Interviewer: This site on a bacterial MPN domain-containing protein mixes exposed aromatic rings and prolines with charged side chains. A binder has to cover the greasy parts while accommodating the charges.

The target is: MPVYISNAILKKIKQHAEGIYPNECCGFLLGRQNGNGKDVADILPVDNESEGGEQYHRFVITPQTYLKGDRQASRRQLDILGFYHSHPDEEARPSQYDLDHAWPWYSYIIASVINKVTNTVTSWVLKEDRSEFLKEDIVLDGK

The starting minibinder is: SLEEELKEVLELAVAGREDEAERKAREVIRRYSDKSRGEIYKAATRAYSDLLAELEARGELDPENLLEAFFAVVRFLGRALNQ

The two are predicted to dock like this:
């Protein structure tokens, strides 16, 4: 399922990921479904400065955080299309932890940040039987 | 509402009543046939989040059981949507 994203939005993801390096960043992808694709209109960063719990930095969005993000998206007449997070000094591929905690249908954008520079950005969707992530195309719309 | 009915499906799964939960999930998909896959999974995620908060407030939360129940409901919804 293609994910349509502008250069401006991709830059926001990269800036967040690089700004918090070597810690992991995360947030929501906001936009609208368009046929079989997802049109990302904005991001909504999630604060990783919780009570110091390492598990929040592992990209598990708490139910409370999801509901808050969903309300913010709705006020802007947008939907949550998925999530993004960064992999400091690791490749942009889903971990087993990501697979164990992923929700179906949502897109998972991963930004690999090596030595404070974003090298690779990928997108993934969980297969409905939860057996694996399927890679999605990121389509830049030239904005 | 869709979210409320999916919460009922989830409650059945939490209680270990998986055959009933799957039957209810199929009924929900049939009743809300005008909803997209995204709307269905978003409503299921909202139902999960609401139930988790409710159980936590009552001191009855078993997070692993609830997560397993949520994944079971997701499977039931996927089967129903693929028919």
């Amino acid at each position: 399922m293609p994910v349509y994203i502008s250069n401006a939005i991709l830059k926001k993801i990269k800036q967040h990921a690089e700004g918090i390096y070597p810690n992991e960043c995360c947030g929501f992808l906001l936009g609208r479904q368009n046929g079989n694709g997802k049109d990302v209109a904005d991001i909504l960063p999630v604060d990783n400065e919780s009570e110091g719990g390492e598990q929040y930095h592992r990209f598990v969005i708490t139910p409370q955080t999801y509901l808050k993000g969903d309300r913010q998206a709705s006020r802007r007449q947008l939907d949550i299309l998925g999530f993004y997070h960064s992999h400091p000094d690791e490749e942009a591929r889903p971990s087993q932890y990501d697979l164990d905690h992923a929700w179906p249908w949502y897109s998972y954008i991963i930004a690999s940040v090596i030595n404070k520079v974003t090298n690779t950005v990928t997108s993934w969707v969980l297969k409905e039987d939860r057996s694996e992530f399927l890679k999605e195309d990121i389509v830049l719309d030239g904005k | 509402s869709l979210e409320e009915e999916l919460k009922e499906v989830l409650e059945l799964a939490v209680a270990g009543r998986e055959d009933e939960a799957e039957r209810k999930a199929r009924e929900v998909i049939r009743r809300y046939s005008d909803k997209s896959r995204g709307e269905i999974y978003k409503a299921a995620t909202r139902a999960y989040s609401d139930l988790l908060a409710e159980l936590e407030a009552r001191g009855e939360l078993d997070p692993e059981n609830l997560l397993e129940a949520f994944f079971a409901v997701v499977r039931f919804l996927g089967r129903a949507l693929n028919q």

How do they meet?

Designer: Binder helix 3 runs across target P63, Y66, L67 and the loop around W103, which helix 4 also touches. All structures and binding effects here are computed, with no experimental measurements. Each step is compared with the parent sequence, the best design so far.

Interviewer: What happens with binder mutations K42E in helix 3 and N82V in helix 4?

Designer: Predicted binding is weaker, so neither is kept. K42 forms a salt bridge with target D79, while N82 only grazes target E128. The variant cannot be placed reliably, but repulsion between E42 and that aspartate is a plausible contributor.

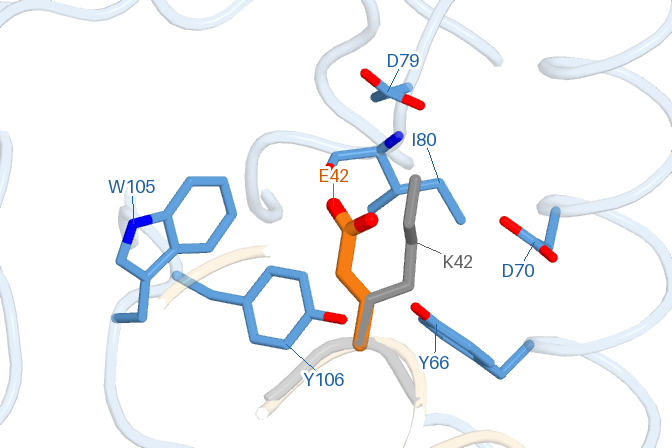
K42E overlaid on the parent pose, with the old side chain gray, the new orange, and target Y66, D70, D79, I80, W105 and Y106 blue. Here and below, any dashes link polar atoms that lie close in one sampled model; only those that persist from model to model count as bonds in the text.

Interviewer: And Y41N, in helix 3?

Designer: Predicted affinity is about unchanged, and ties leave the parent sequence in place. Asparagine gives up tyrosine's packing against target P104 but still touches target W105 and hydrogen-bonds to target E128. The binder shifts, gaining contacts that may compensate.

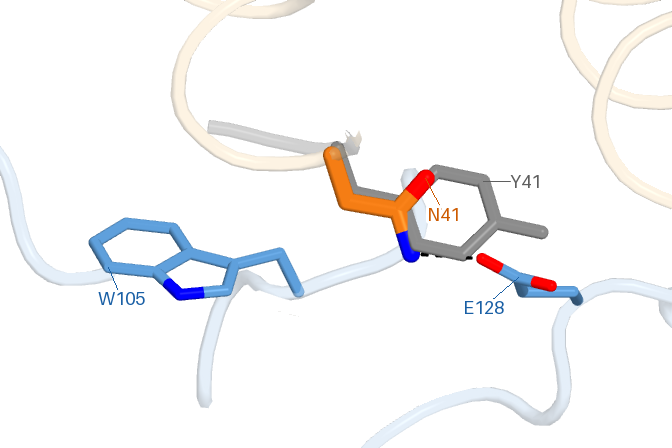
Y41N in the new pose, with target W105 and E128.

Interviewer: What about S49R in helix 3 with V74L in helix 4?

Designer: The pair is predicted to be harmless, though the binder sits differently. Position 49 leaves target L67 for salt bridges with target D70 and D79, and position 74 moves from target P104 to Y106. Gains and losses may cancel.

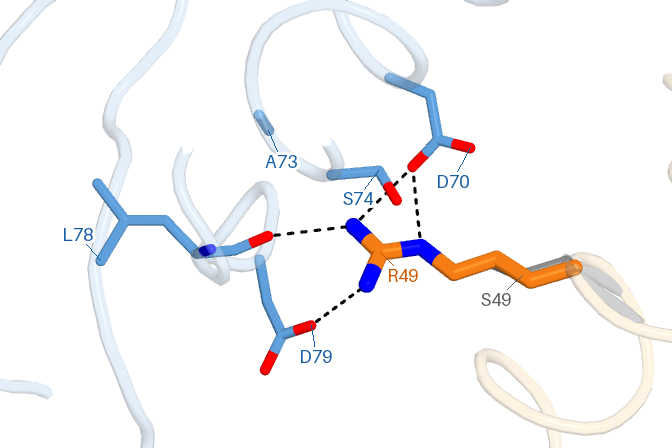
S49R in the new pose, with target D70, A73, S74, L78 and D79.

Interviewer: R46T in helix 3, with F70Y in helix 4?

Designer: This scores below the parent sequence and is dropped. Threonine cannot reproduce R46's salt bridge to target D70, and tyrosine adds a hydroxyl to a ring resting on target W103. Either could matter, and no dependable pose emerges.

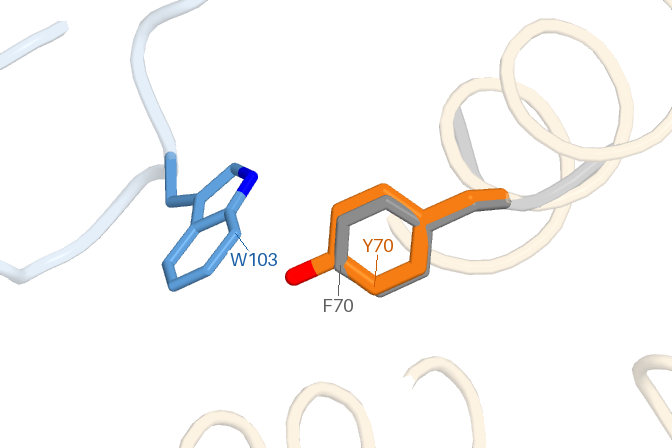
F70Y overlaid on the parent pose, beside target W103.

Interviewer: How does F70M fare?

Designer: Predicted affinity increases, and M70 is carried forward. Methionine also lies against target W103, but the binder shifts, adding packing from R37, T45 and Y48 onto target E128, Y106 and Y66, respectively. A flexible side chain may let helix 3 settle better.

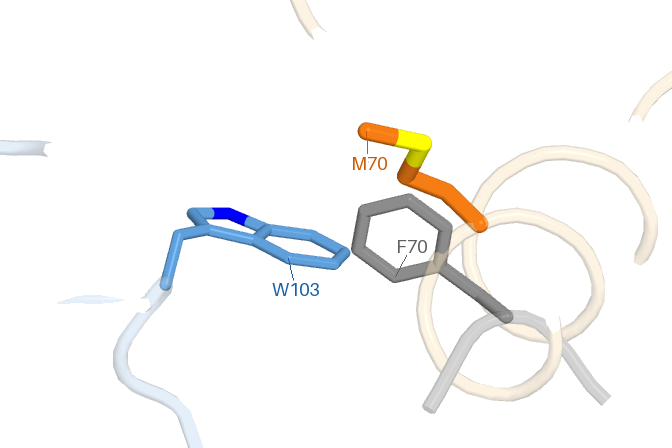
F70M beside target W103.

Interviewer: And E56H, in helix 3?

Designer: It scores level with the parent sequence. E56 touches target L67 and pairs with target R71, whereas histidine finds no lasting partner. Other contacts rearrange, so that salt bridge seems replaceable.

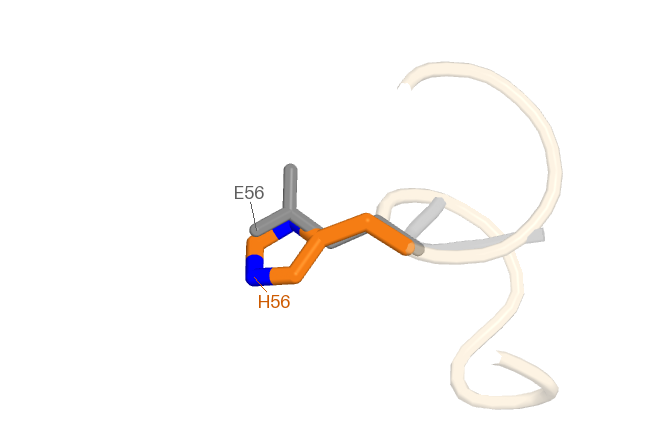
E56H in the new pose, with no target residue near enough to draw.

Interviewer: What does L52K do in that helix?

Designer: Predicted binding is far weaker, so leucine stays. It covers target P63 and L67, and lysine would bring a charge onto this nonpolar patch. That explanation is an inference, since the variant has no trustworthy pose.

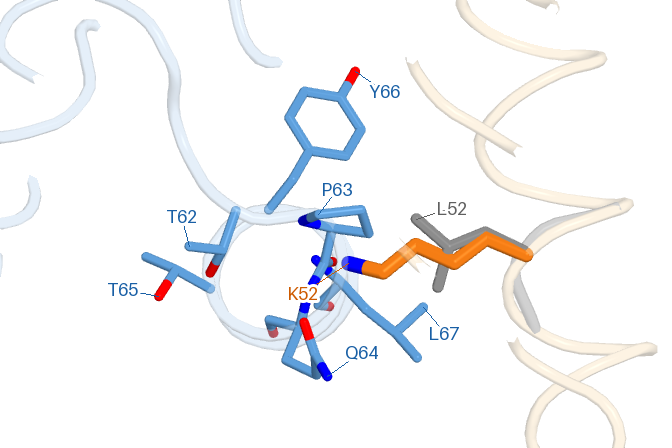
L52K overlaid on the parent pose, with target T62, P63, Q64, T65, Y66 and L67.

Interviewer: Back at position 56, what about E56Q?

Designer: Predicted affinity holds steady. In a shifted pose, glutamine trades the contacts with target L67 and R71 for a hydrogen bond to target Q64. Again, the negative charge appears optional.

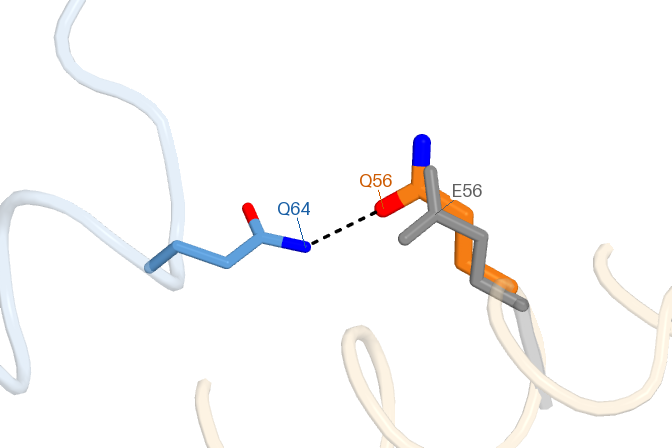
E56Q in the new pose, beside target Q64.

Interviewer: Y48M in helix 3, with F71Y in helix 4?

Designer: Together they are predicted to diminish binding, and both are discarded. Position 48 keeps target Y66 and adds W103. Position 71 keeps target W103 but loses H101 and R130, and binder R46's salt bridge to target D70 breaks. Those losses may explain the decline, though neither mutation is isolated.

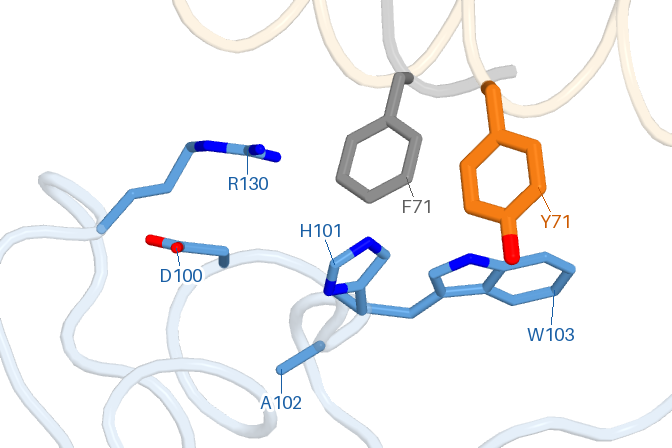
F71Y with target D100, H101, A102, W103 and R130.

Interviewer: How about Y41E with V74A?

Designer: Predicted affinity decreases, so the parent sequence stands. Position 41 retains target W105 but loses P104, which the smaller A74 still touches. Since Y41N tolerates that loss, likelier causes are the new negative charge near target E128 or thinner packing from alanine.

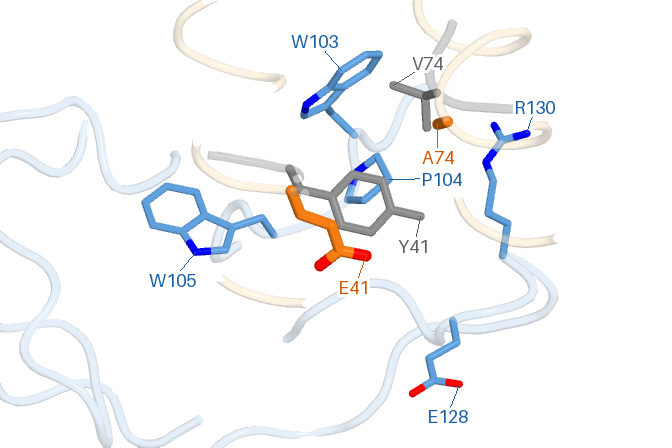
Y41E and V74A with target W103, P104, W105, E128 and R130.

Interviewer: And T45L in helix 3, with M70W?

Designer: This step is predicted to be very harmful and is rejected. T45 sits against target Y106, and M70 against target W103. Both replacements are bulkier, suggesting crowding, but the model offers no reliable arrangement to confirm it.

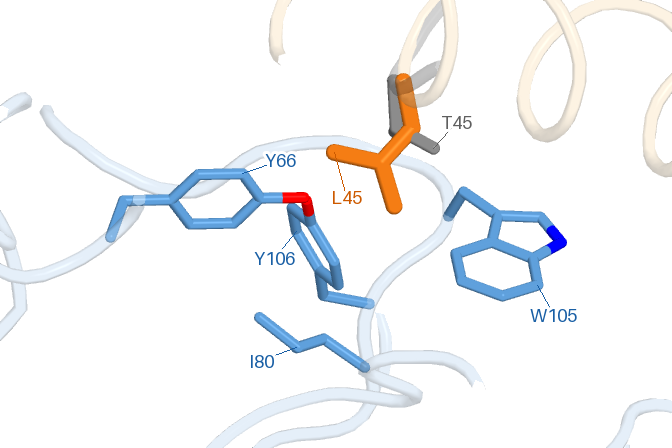
T45L overlaid on the parent pose, with target Y66, I80, W105 and Y106.

Interviewer: What about K42R and D50Y, both in helix 3?

Designer: Predicted binding is far stronger, and both join the parent sequence. Arginine preserves lysine's salt bridge to target D79 and contact with W105, while also reaching target Y106. Position 50, previously without a steady partner, now rests on target L67. The binder shifts, exchanging some other contacts. Arginine's flat charged group may suit an acid flanked by rings, and tyrosine may shield the leucine, but their contributions cannot be separated.

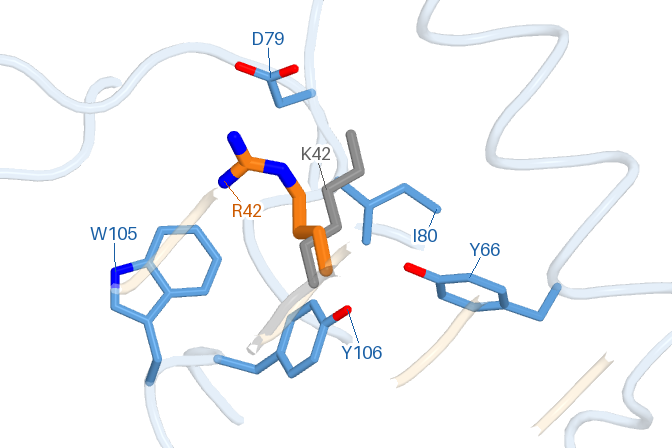
K42R in the new pose, with target Y66, D79, I80, W105 and Y106.

Interviewer: And L52W with F71K?

Designer: The pair is predicted to boost binding and is kept. Tryptophan, like leucine, covers target P63. Lysine maintains the packing F71 has in this parent against target D100 and R130, and adds a salt bridge to that aspartate. Binder L67 also gains target H101, although binder R75 approaches the like-charged target R130. Charge pairing, broader nonpolar cover or both could be responsible.

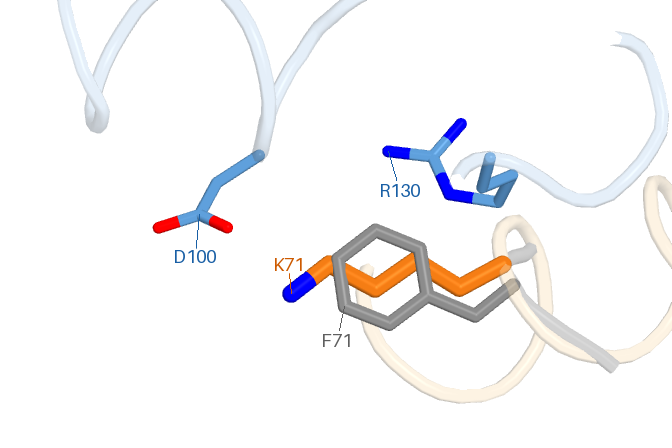
F71K with target D100 and R130.

Interviewer: What of V28I in helix 2 and L67Q in the binder's helix 4?

Designer: Predicted binding is about the same, so neither is adopted. Position 28 has no stable target contact either way. Glutamine only brushes target H101, where leucine packs, suggesting that contact contributes little.

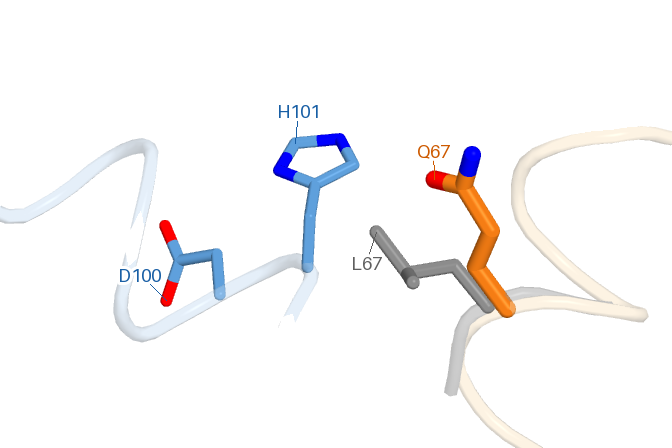
Binder L67Q with target D100 and H101.

Interviewer: R37A, in helix 3?

Designer: It is predicted to be harmless, and R37 stays. Alanine loses arginine's packing and salt bridge with target E128 and just skims target W105. Binder Y41's hydrogen bond to that glutamate also disappears. The contacts do not explain why this costs so little.

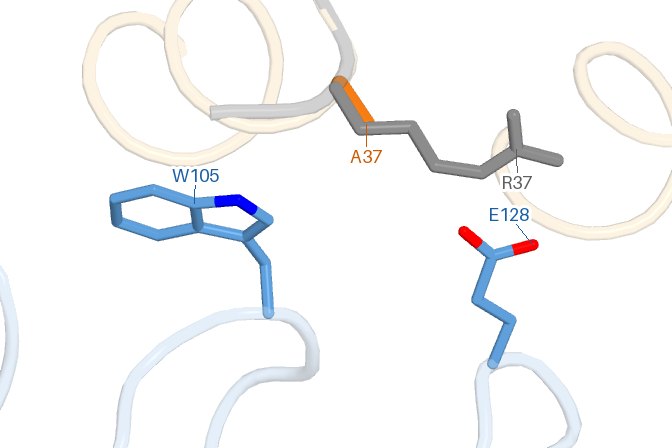
R37A with target W105 and E128.

Interviewer: And G78A with L81Y, in helix 4?

Designer: They score alongside the parent sequence, which is retained. Alanine packs against target E128, which glycine hardly reaches, while position 81 remains marginal. Binder N82 loses its hydrogen bond to the same glutamate, perhaps offsetting the gain.

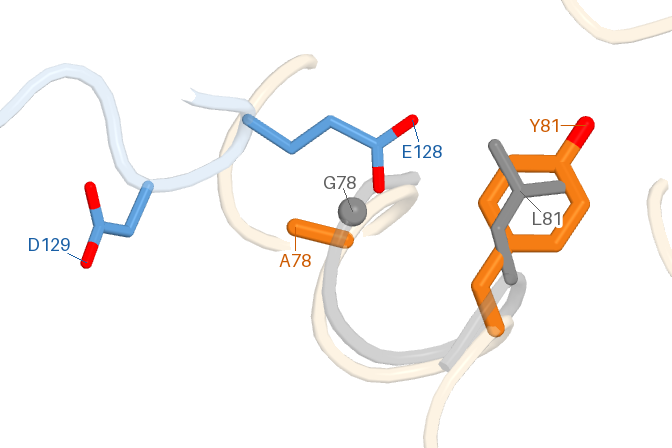
G78A and L81Y with target E128 and D129.

Interviewer: Which design comes out best overall?

Designer: The one carrying K42R, D50Y, L52W, F70M and F71K. Its predicted binding is far stronger than the starting design's, and its interface is modelled with confidence.

Its sequence is: SLEEELKEVLELAVAGREDEAERKAREVIRRYSDKSRGEIYRAATRAYSYLWAELEARGELDPENLLEAMKAVVRFLGRALNQ

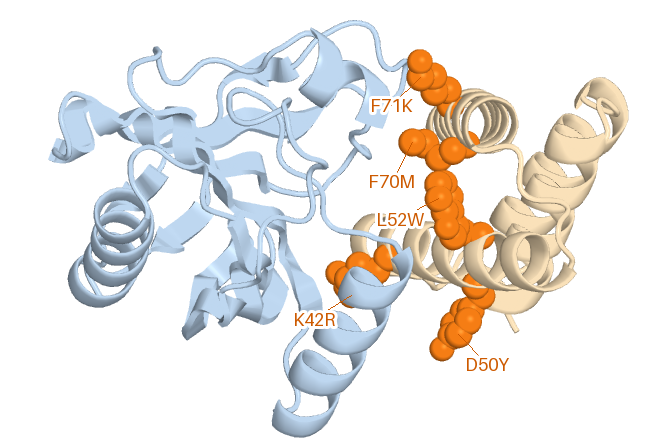
The final complex, with the target pale blue, the binder pale orange and side chains that differ from the start as orange spheres.

Interviewer: So what does this target want from a binder?

Designer: The predictions favor nonpolar cover bordered by positive charges. On helix 3, that means aromatic Y50 and W52 over target L67 and P63, with compact T45 among target Y66, W103 and Y106. On helix 4, it means flexible M70 against target W103, with V74 beside target P104. Around these, binder R42, R46 and K71 pair with target D79, D70 and D100, respectively. Of the retained mutations, only F70M shows its predicted benefit alone.

Binder positions 37, 56 and 67 look tolerant, and 41 accepts asparagine. The predictions argue most directly against lysine at 52. From paired mutations, they also caution against acids at 41 or 42, losing the positive charge at 46, and extra bulk at 45 or larger rings at 70.